# Designing a minibinder against a PaaI family thioesterase

Our target is a PaaI family thioesterase from Kallipyga, and the sequence we use may be just one domain of the protein. The site takes in its N-terminus, the helix that follows, and neighbouring strands and loops, where many glutamates lie among nonpolar side chains.

Here is the target: MIKEENLRFRINHNNFGLHIGVECEEVGEGYAEASMKIGEDLTNPYRIAQGGSLVSLADATMALALVYLDEAVTTIDISYHFMDSIKEGGTAYCRAEVANEGKKIVTLKAEVSDGEKILGISTATYYRLGRPMLPEGWEEREK

And here is our starting binder, with 63 residues and three helices: MSEEERRVKSDELVKRVLESQEADREYLKKRGLSVEELISKGQASKLLKLWREFFKEYRARQQ

In silico complex, binder last:
Amino acid sequence: MIKEENLRFRINHNNFGLHIGVECEEVGEGYAEASMKIGEDLTNPYRIAQGGSLVSLADATMALALVYLDEAVTTIDISYHFMDSIKEGGTAYCRAEVANEGKKIVTLKAEVSDGEKILGISTATYYRLGRPMLPEGWEEREK
Amino acid sequence: MSEEERRVKSDELVKRVLESQEADREYLKKRGLSVEELISKGQASKLLKLWREFFKEYRARQQ
């Protein structure tokens, strides 16, 4: 089951995701959805979303799909296939879900779109670290 | 978006997620299913997401 403190931890304290504008839209047990507006800071010289930003959206969304584990995880690998582009001003959407839950390895898949077309597809593997998701002594900061 | 606005949005999302997971688990339990089993087979998110989308669409049409 998803614990409230784990969900808040992943939503409110993913500093990199917050920095690039990832917004959590939905979380369930083994799946999640997120979005990211393509601002100027995320574009290449042609004002198209830099590929790494889309990979980062997928990674963040897949991590949200893992909140149900109540366990610290770390990324082993991410594969992302670029299928189409999105211009500055658009919004990228990602949906992610667990493809396989192993004892040590969890496999995820994700799809990134702009609401009309697929921008890319992704798979990733995560290693289960065998300890709680929250760091020892964690208290959500008010600042 | 301000820090306060972000906190309000996250609080609302968290409440909705927690409430939805309880309803989804109860729905599956009445049918002799478990979320853990369906997740291990890669199936629970498909079923639960479909029910959530159905209810969201249904509520939107009631307006």
């Amino acid at each position: 089951m998803i614990k409230e403190e784990n969900l808040r931890f992943r939503i409110n304290h993913n500093n990199f995701g917050l920095h690039i504008g990832v917004e959590c839209e939905e979380v369930g047990e083994g799946y999640a959805e997120a979005s990211m507006k393509i601002g100027e800071d995320l574009t290449n010289p042609y004002r198209i979303a830099q590929g790494g930003s889309l990979v980062s959206l997928a990674d963040a969304t897949m991590a949200l799909a893992l909140v149900y584990l109540d366990e610290a995880v770390t990324t082993i690998d991410i594969s992302y296939h670029f299928m189409d582009s999105i211009k500055e001003g658009g919004t990228a959407y990602c949906r992610a879900e667990v493809a396989n839950e192993g004892k040590k390895i969890v496999t995820l898949k994700a799809e990134v779109s702009d609401g009309e077309k697929i921008l890319g597809i992704s798979t990733a593997t995560y290693y289960r670290l065998g300890r709680p998701m929250l760091p020892e002594g964690w208290e959500e900061r008010e600042k | 978006m301000s820090e306060e606005e972000r906190r309000v949005k996250s609080d609302e999302l968290v409440k909705r997620v927690l409430e939805s997971q309880e309803a989804d688990r109860e729905y599956l339990k009445k049918r002799g299913l478990s979320v853990e089993e369906l997740i291990s087979k890669g199936q629970a998110s498909k079923l639960l997401k479909l029910w959530r989308e159905f209810f969201k669409e249904y509520r939107a049409r009631q307006q």

Nothing here is measured in an experiment: both the structures and the effects on binding are computational predictions. Each variant is made from the best design so far, which we call the working design, and is replaced or kept by comparison with it.

## 1. V35P

Given V35P, the variant is expected to surpass the starting design in binding the target. The valine, in binder helix 2, rests against target E29, while the proline has no lasting contact. So the contacts don't explain the gain, though proline's rigidity near the start of a helix may help. We carry V35P forward.

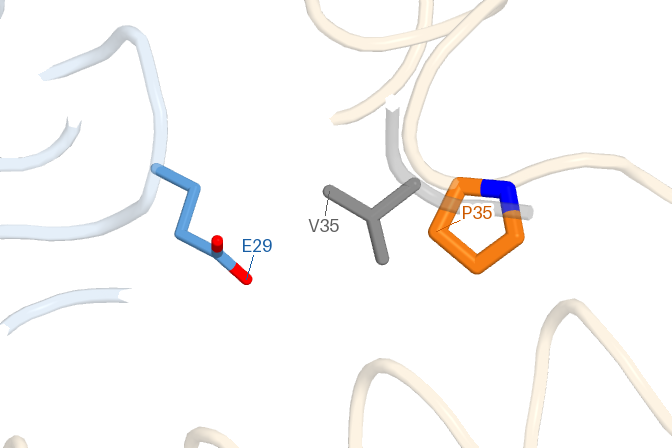
V35P beside target E29, with the old side chain in gray, the new one in orange and target residues in blue. These views use one predicted model apiece and draw its polar contacts as dashes; only those that persist from model to model count as bonds in the text.

## 2. L48Q

If L48Q is made, the binder is predicted to bind worse. In the working design, this helix 3 leucine has no steady partner. Glutamine reaches target E26 and Y31, and binder A44 meets target G30. More contact is evidently not enough; perhaps a polar amide is poorly suited to this spot. We keep leucine.

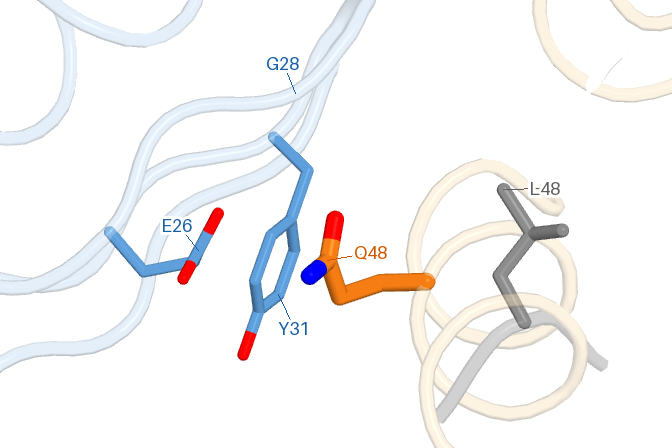
L48Q with target E26, G28 and Y31.

## 3. I39A

For the I39A variant, predicted affinity falls relative to the working design. The isoleucine in helix 2 lies against target E29 and Y68, whereas alanine only grazes target E101. The binder shifts, bringing its W51 onto target G28 but breaking the hydrogen bond from its S45 to target E97. The larger side chain probably helps seat this design.

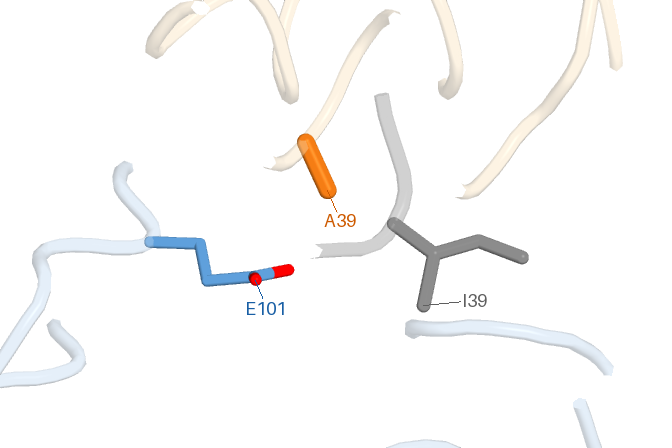
I39A near target E101, with the old binder overlaid on the new pose.

## 4. L18F

Given L18F, we expect binding to fall far short of the working design. The leucine in helix 1 nestles against target I2 and E4. With phenylalanine, the prediction finds no reliable binding arrangement, so we have no new contacts to read. A rigid ring may simply not fit here.

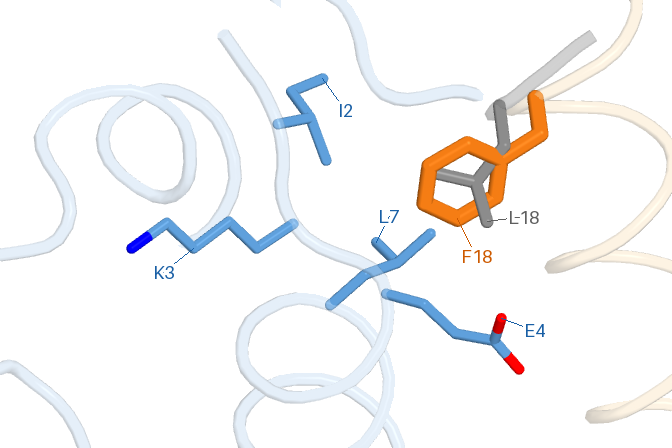
L18F with target I2, K3, E4 and L7.

## 5. Q21Y

If we make Q21Y, the modelled binding gets worse. The glutamine in helix 1 touches target M1 and I2 and hydrogen-bonds to the I2 backbone. Tyrosine keeps that bond, touches target G28 and E29, and hydrogen-bonds to E29 too.

But the binder moves. Its V17 and L18 find new contacts, while its L13 leaves target I11 and its V14 leaves target E4 and L7. The local gain seems to cost packing further along the helix.

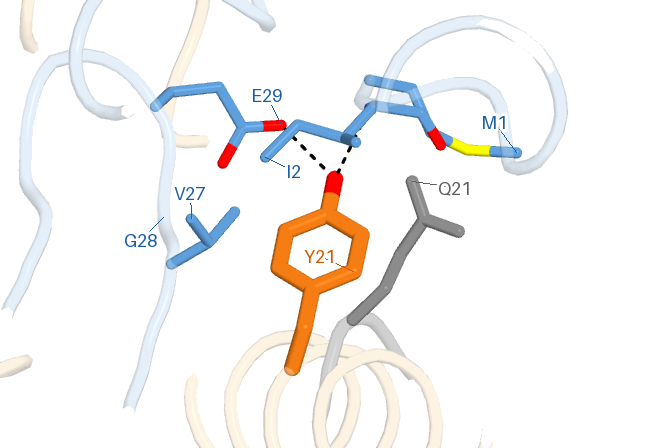
Q21Y with target M1, I2, V27, G28 and E29, the old binder overlaid on the new pose.

## 6. S10M

For S10M, computed affinity drops. The serine in helix 1 hydrogen-bonds to target N12. Methionine lies against target I11 and N12 without that bond, and binder L13 loses its hold on I11. We appear to be trading a polar match for a long side chain that competes with its own neighbour.

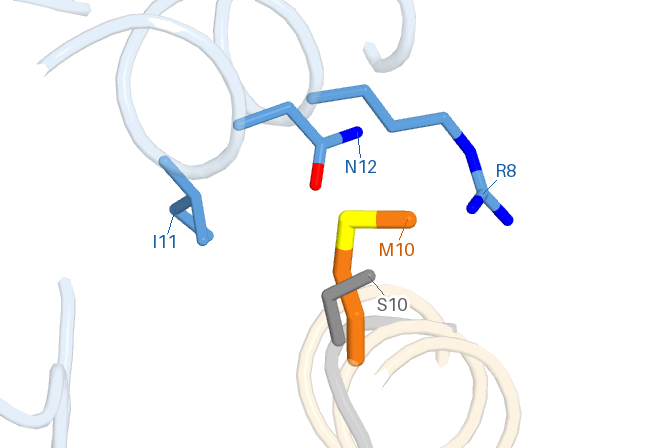
S10M with target R8, I11 and N12.

## 7. S40I

Given S40I, the variant is expected to bind far less well than the working design. The serine in helix 2 sits against target E101, and their backbones share a hydrogen bond. With isoleucine, the binder's placement becomes uncertain. Backbone bonds need a close approach, which a bulky, branched side chain could obstruct.

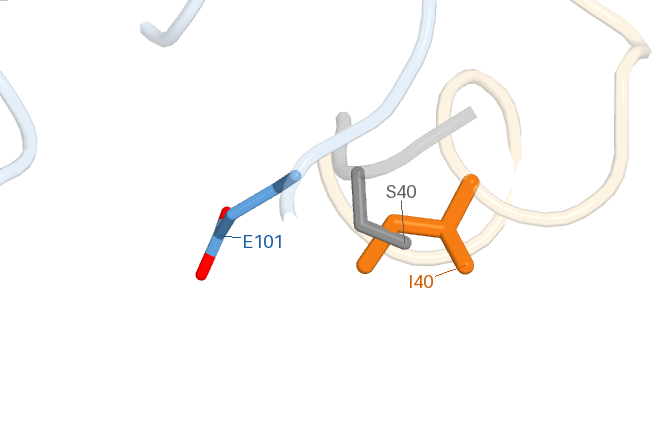
S40I near target E101, with the variant overlaid on the earlier design's pose.

## 8. K41P

If K41P is made, predicted binding is much worse. The lysine, also in helix 2, hydrogen-bonds to target N100, and the proline variant yields no trustworthy complex. Proline cannot donate a hydrogen bond, and it restricts the backbone; either could matter. Compare position 35, and you see how much proline's effect depends on its location.

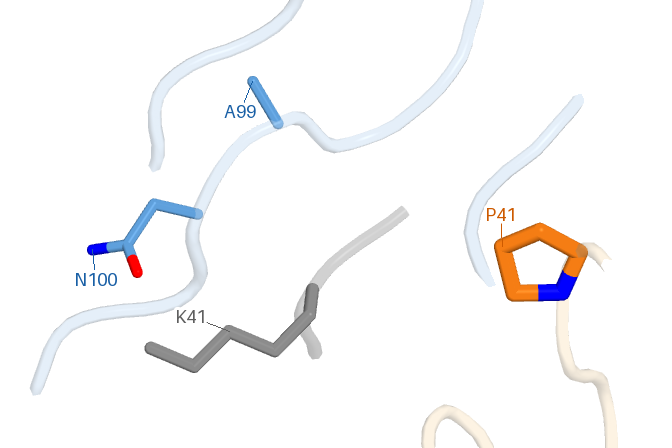
K41P near target A99 and N100, with the variant overlaid on the earlier design's pose.

## 9. D24W

For the D24W variant, predicted affinity rises sharply. The aspartate in helix 1 has no steady contact, whereas tryptophan lies against target M1 and E29. Plausibly, we gain both by covering surface with a broad ring and by removing a negative charge near a glutamate.

The binder also settles differently. Its Q21 now hydrogen-bonds to target E29, its L48 touches E29, and its A44 meets target E101. In exchange, binder R25 gives up its salt bridge to E29, and binder I39 leaves target E29 and Y68. The working design becomes D24W/V35P.

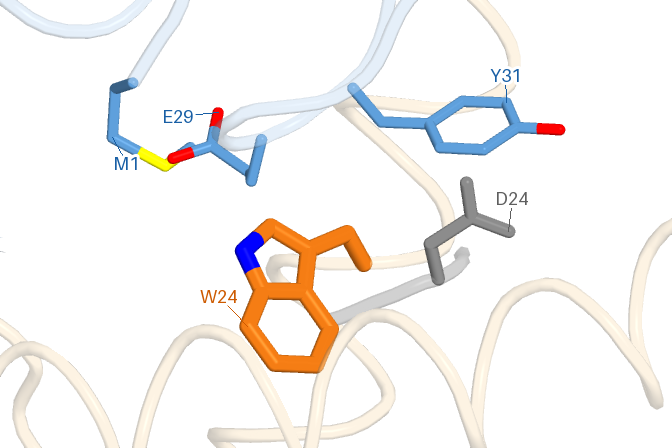
D24W with target M1, E29 and Y31.

## 10. L48Q

Given L48Q on this new background, the variant is expected to fall short of the working design. The leucine now sits against target E29, Y68 and V98. Glutamine keeps the V98 contact and hydrogen-bonds to target Y68 and E101. In both backgrounds, then, glutamine finds partners and still fares worse, perhaps because they don't repay the cost of taking its amide out of water.

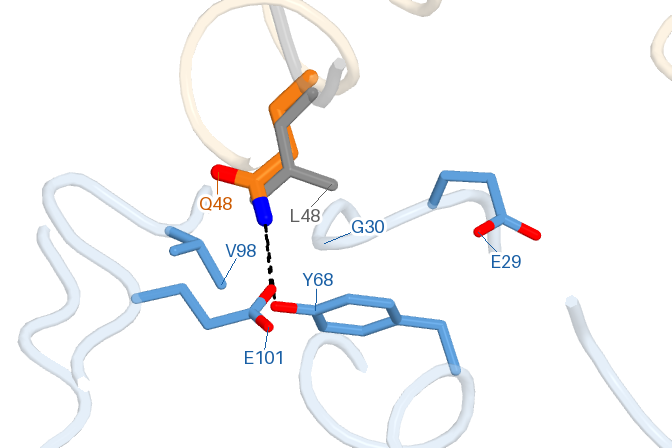
L48Q with target E29, G30, Y68, V98 and E101.

## 11. V17L

If V17L is made, the binder is predicted to bind far worse. The valine in helix 1 fits among target I2, L7 and V27. Leucine keeps L7 and V27 but exchanges I2 for target E26. Binder L18 and F55 gain contacts, yet binder Q21 loses its hydrogen bonds to target I2 and E29, and binder W24 leaves target M1. One extra carbon seems enough to lever this end of the helix out of place.

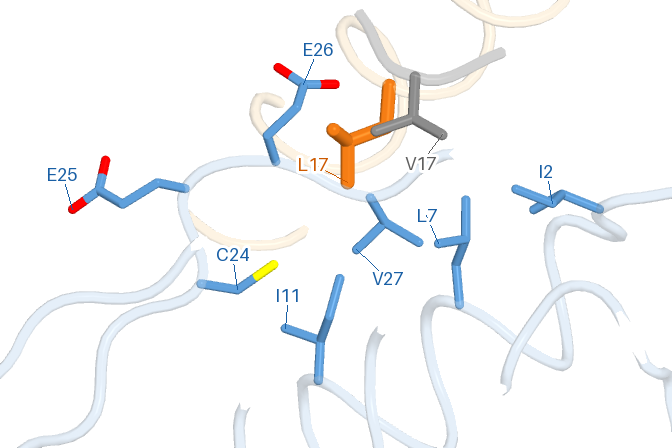
V17L with target I2, L7, I11, C24, E25, E26 and V27.

## 12. D11R

For D11R, modelled affinity falls. The aspartate in helix 1 forms a salt bridge with target R8; arginine finds no steady partner, though binder M1 now touches target E23. The likely lesson is that even on a glutamate-rich site, we must match the local charge, and here it is positive.

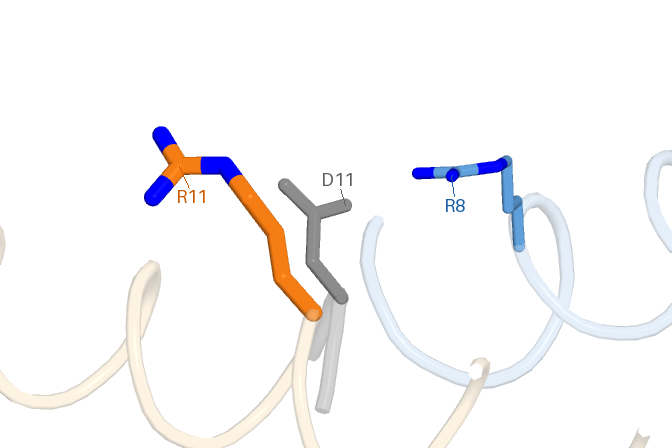
D11R with target R8.

## 13. F55R

Given F55R, we expect the variant to trail the working design by a wide margin. The phenylalanine in helix 3 rests on target E26. Arginine keeps that contact and forms salt bridges with target E26 and E33. Binder R25 also regains its bridge to target E29, and binder W51 meets E26.

However, binder R52 comes close to the like-charged target R95. And in helix 1, binder V17 loses target I2, binder Q21 loses its bond to E29, and binder W24 loses target M1. The new charge pairs apparently cannot make up for that.

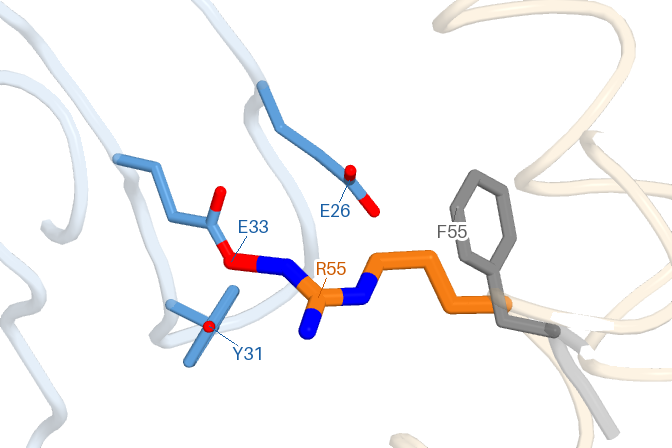
F55R with target E26, Y31 and E33, the old binder overlaid on the new pose.

## 14. E3K

If E3K is made, the binder is predicted to bind about equally well. The glutamate, early in helix 1, touches target K143, and lysine has no lasting contact. This peripheral contact probably contributes little. With no clear gain, we keep the glutamate.

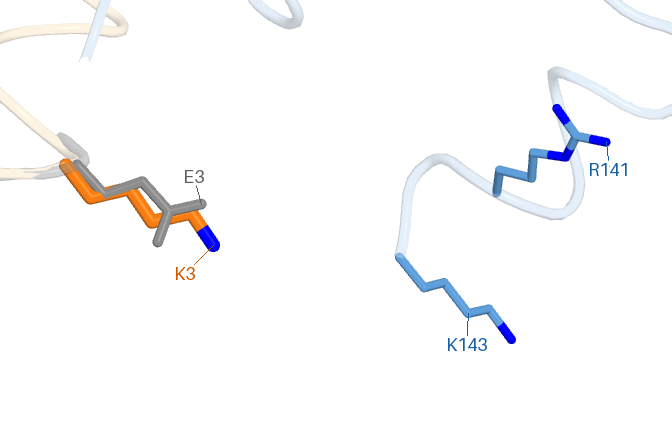
E3K with target R141 and K143.

## 15. F55W

For the F55W variant, computed affinity falls steeply. Tryptophan retains phenylalanine's contact with target E26 and adds target Y31. Yet, as with arginine, binder Q21 loses its bond to target E29 and binder W24 leaves target M1. Both replacements reach further than phenylalanine, which suggests that extra length here unsettles helix 1.

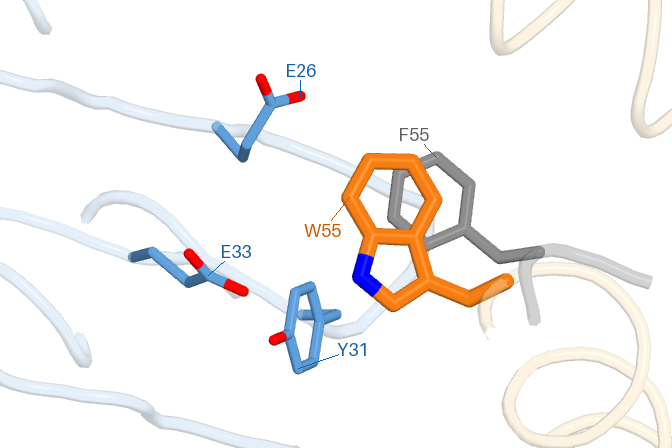
F55W with target E26, Y31 and E33.

## 16. R52N

Given R52N, predicted binding falls well below that of the working design. The arginine in helix 3 only brushes target E97 and V98, and asparagine only brushes target Y31 and E97, so local contacts explain little. Elsewhere, binder R16 loses its salt bridge to target E26, and binder Q21 its bond to target E29. The arginine may help indirectly, through its charge or by supporting the helix.

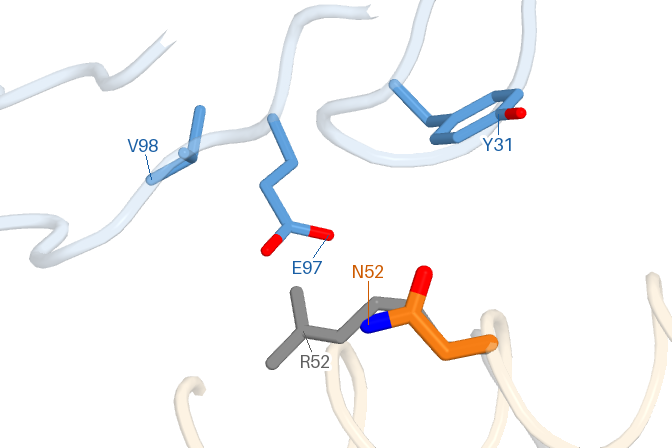
R52N with target Y31, E97 and V98.

## 17. K9M

If we make K9M, the binder is expected to bind worse. The lysine in helix 1 forms a salt bridge with target E23, and methionine has no steady contact. The side chains are similar in length, so the missing charge is the likely cause. We keep lysine.

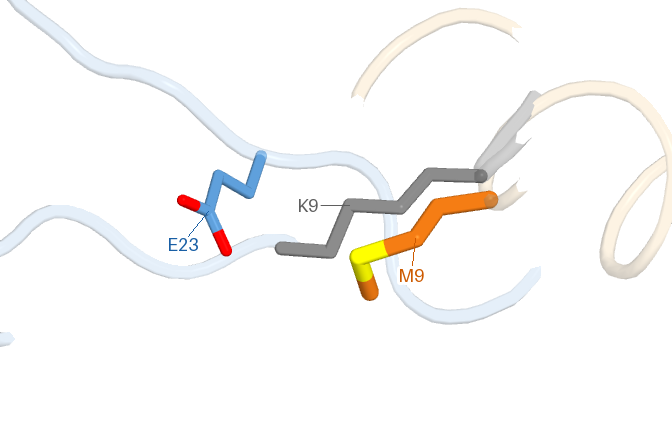
K9M with target E23.

## What this target wants from a binder

Our best design is D24W/V35P, predicted to bind far better than the starting design, with a confidently modelled interface.

Its sequence is: MSEEERRVKSDELVKRVLESQEAWREYLKKRGLSPEELISKGQASKLLKLWREFFKEYRARQQ

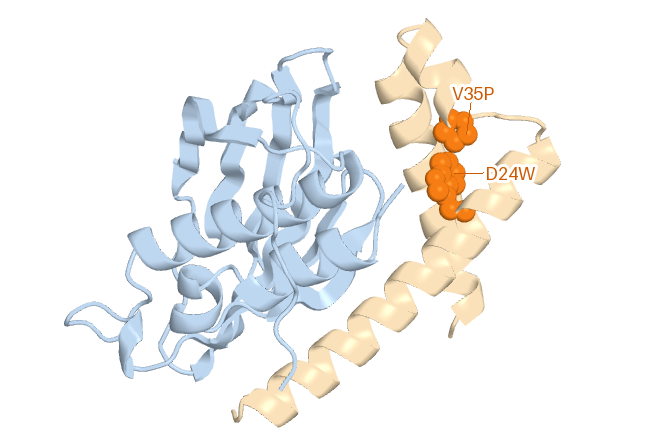
The final complex, with the target in pale blue, the binder in pale orange and the side chains changed by D24W/V35P as orange spheres.

The predictions favor a closely fitted nonpolar face on helix 1. Binder L13, V14, V17 and L18 cover target I2, E4, L7, I11, C24 and V27, with valine preferred to leucine at 17 and leucine to phenylalanine at 18. Bulk pays at 24, where tryptophan meets target M1 and E29. Beside it, binder Q21 hydrogen-bonds to the target's I2 backbone and to E29, and losing the E29 bond accompanies several of the largest predicted drops.

Around that face, the predictions favor matched polar partners: binder K9 with target E23, a small hydrogen-bonding serine at 10 with target N12, and binder D11 with target R8. In helix 3, they prefer leucine at 48, arginine at 52 and phenylalanine at 55. In helix 2, they favor proline at 35 and, as tested before D24W, keeping I39, S40 and K41.

What they disfavor is enlarging side chains that already fit, breaking the charge pairs at 9 and 11, and putting proline at 41. Above all, judge a mutation by the whole interface, because new contacts at one position often come with losses at another.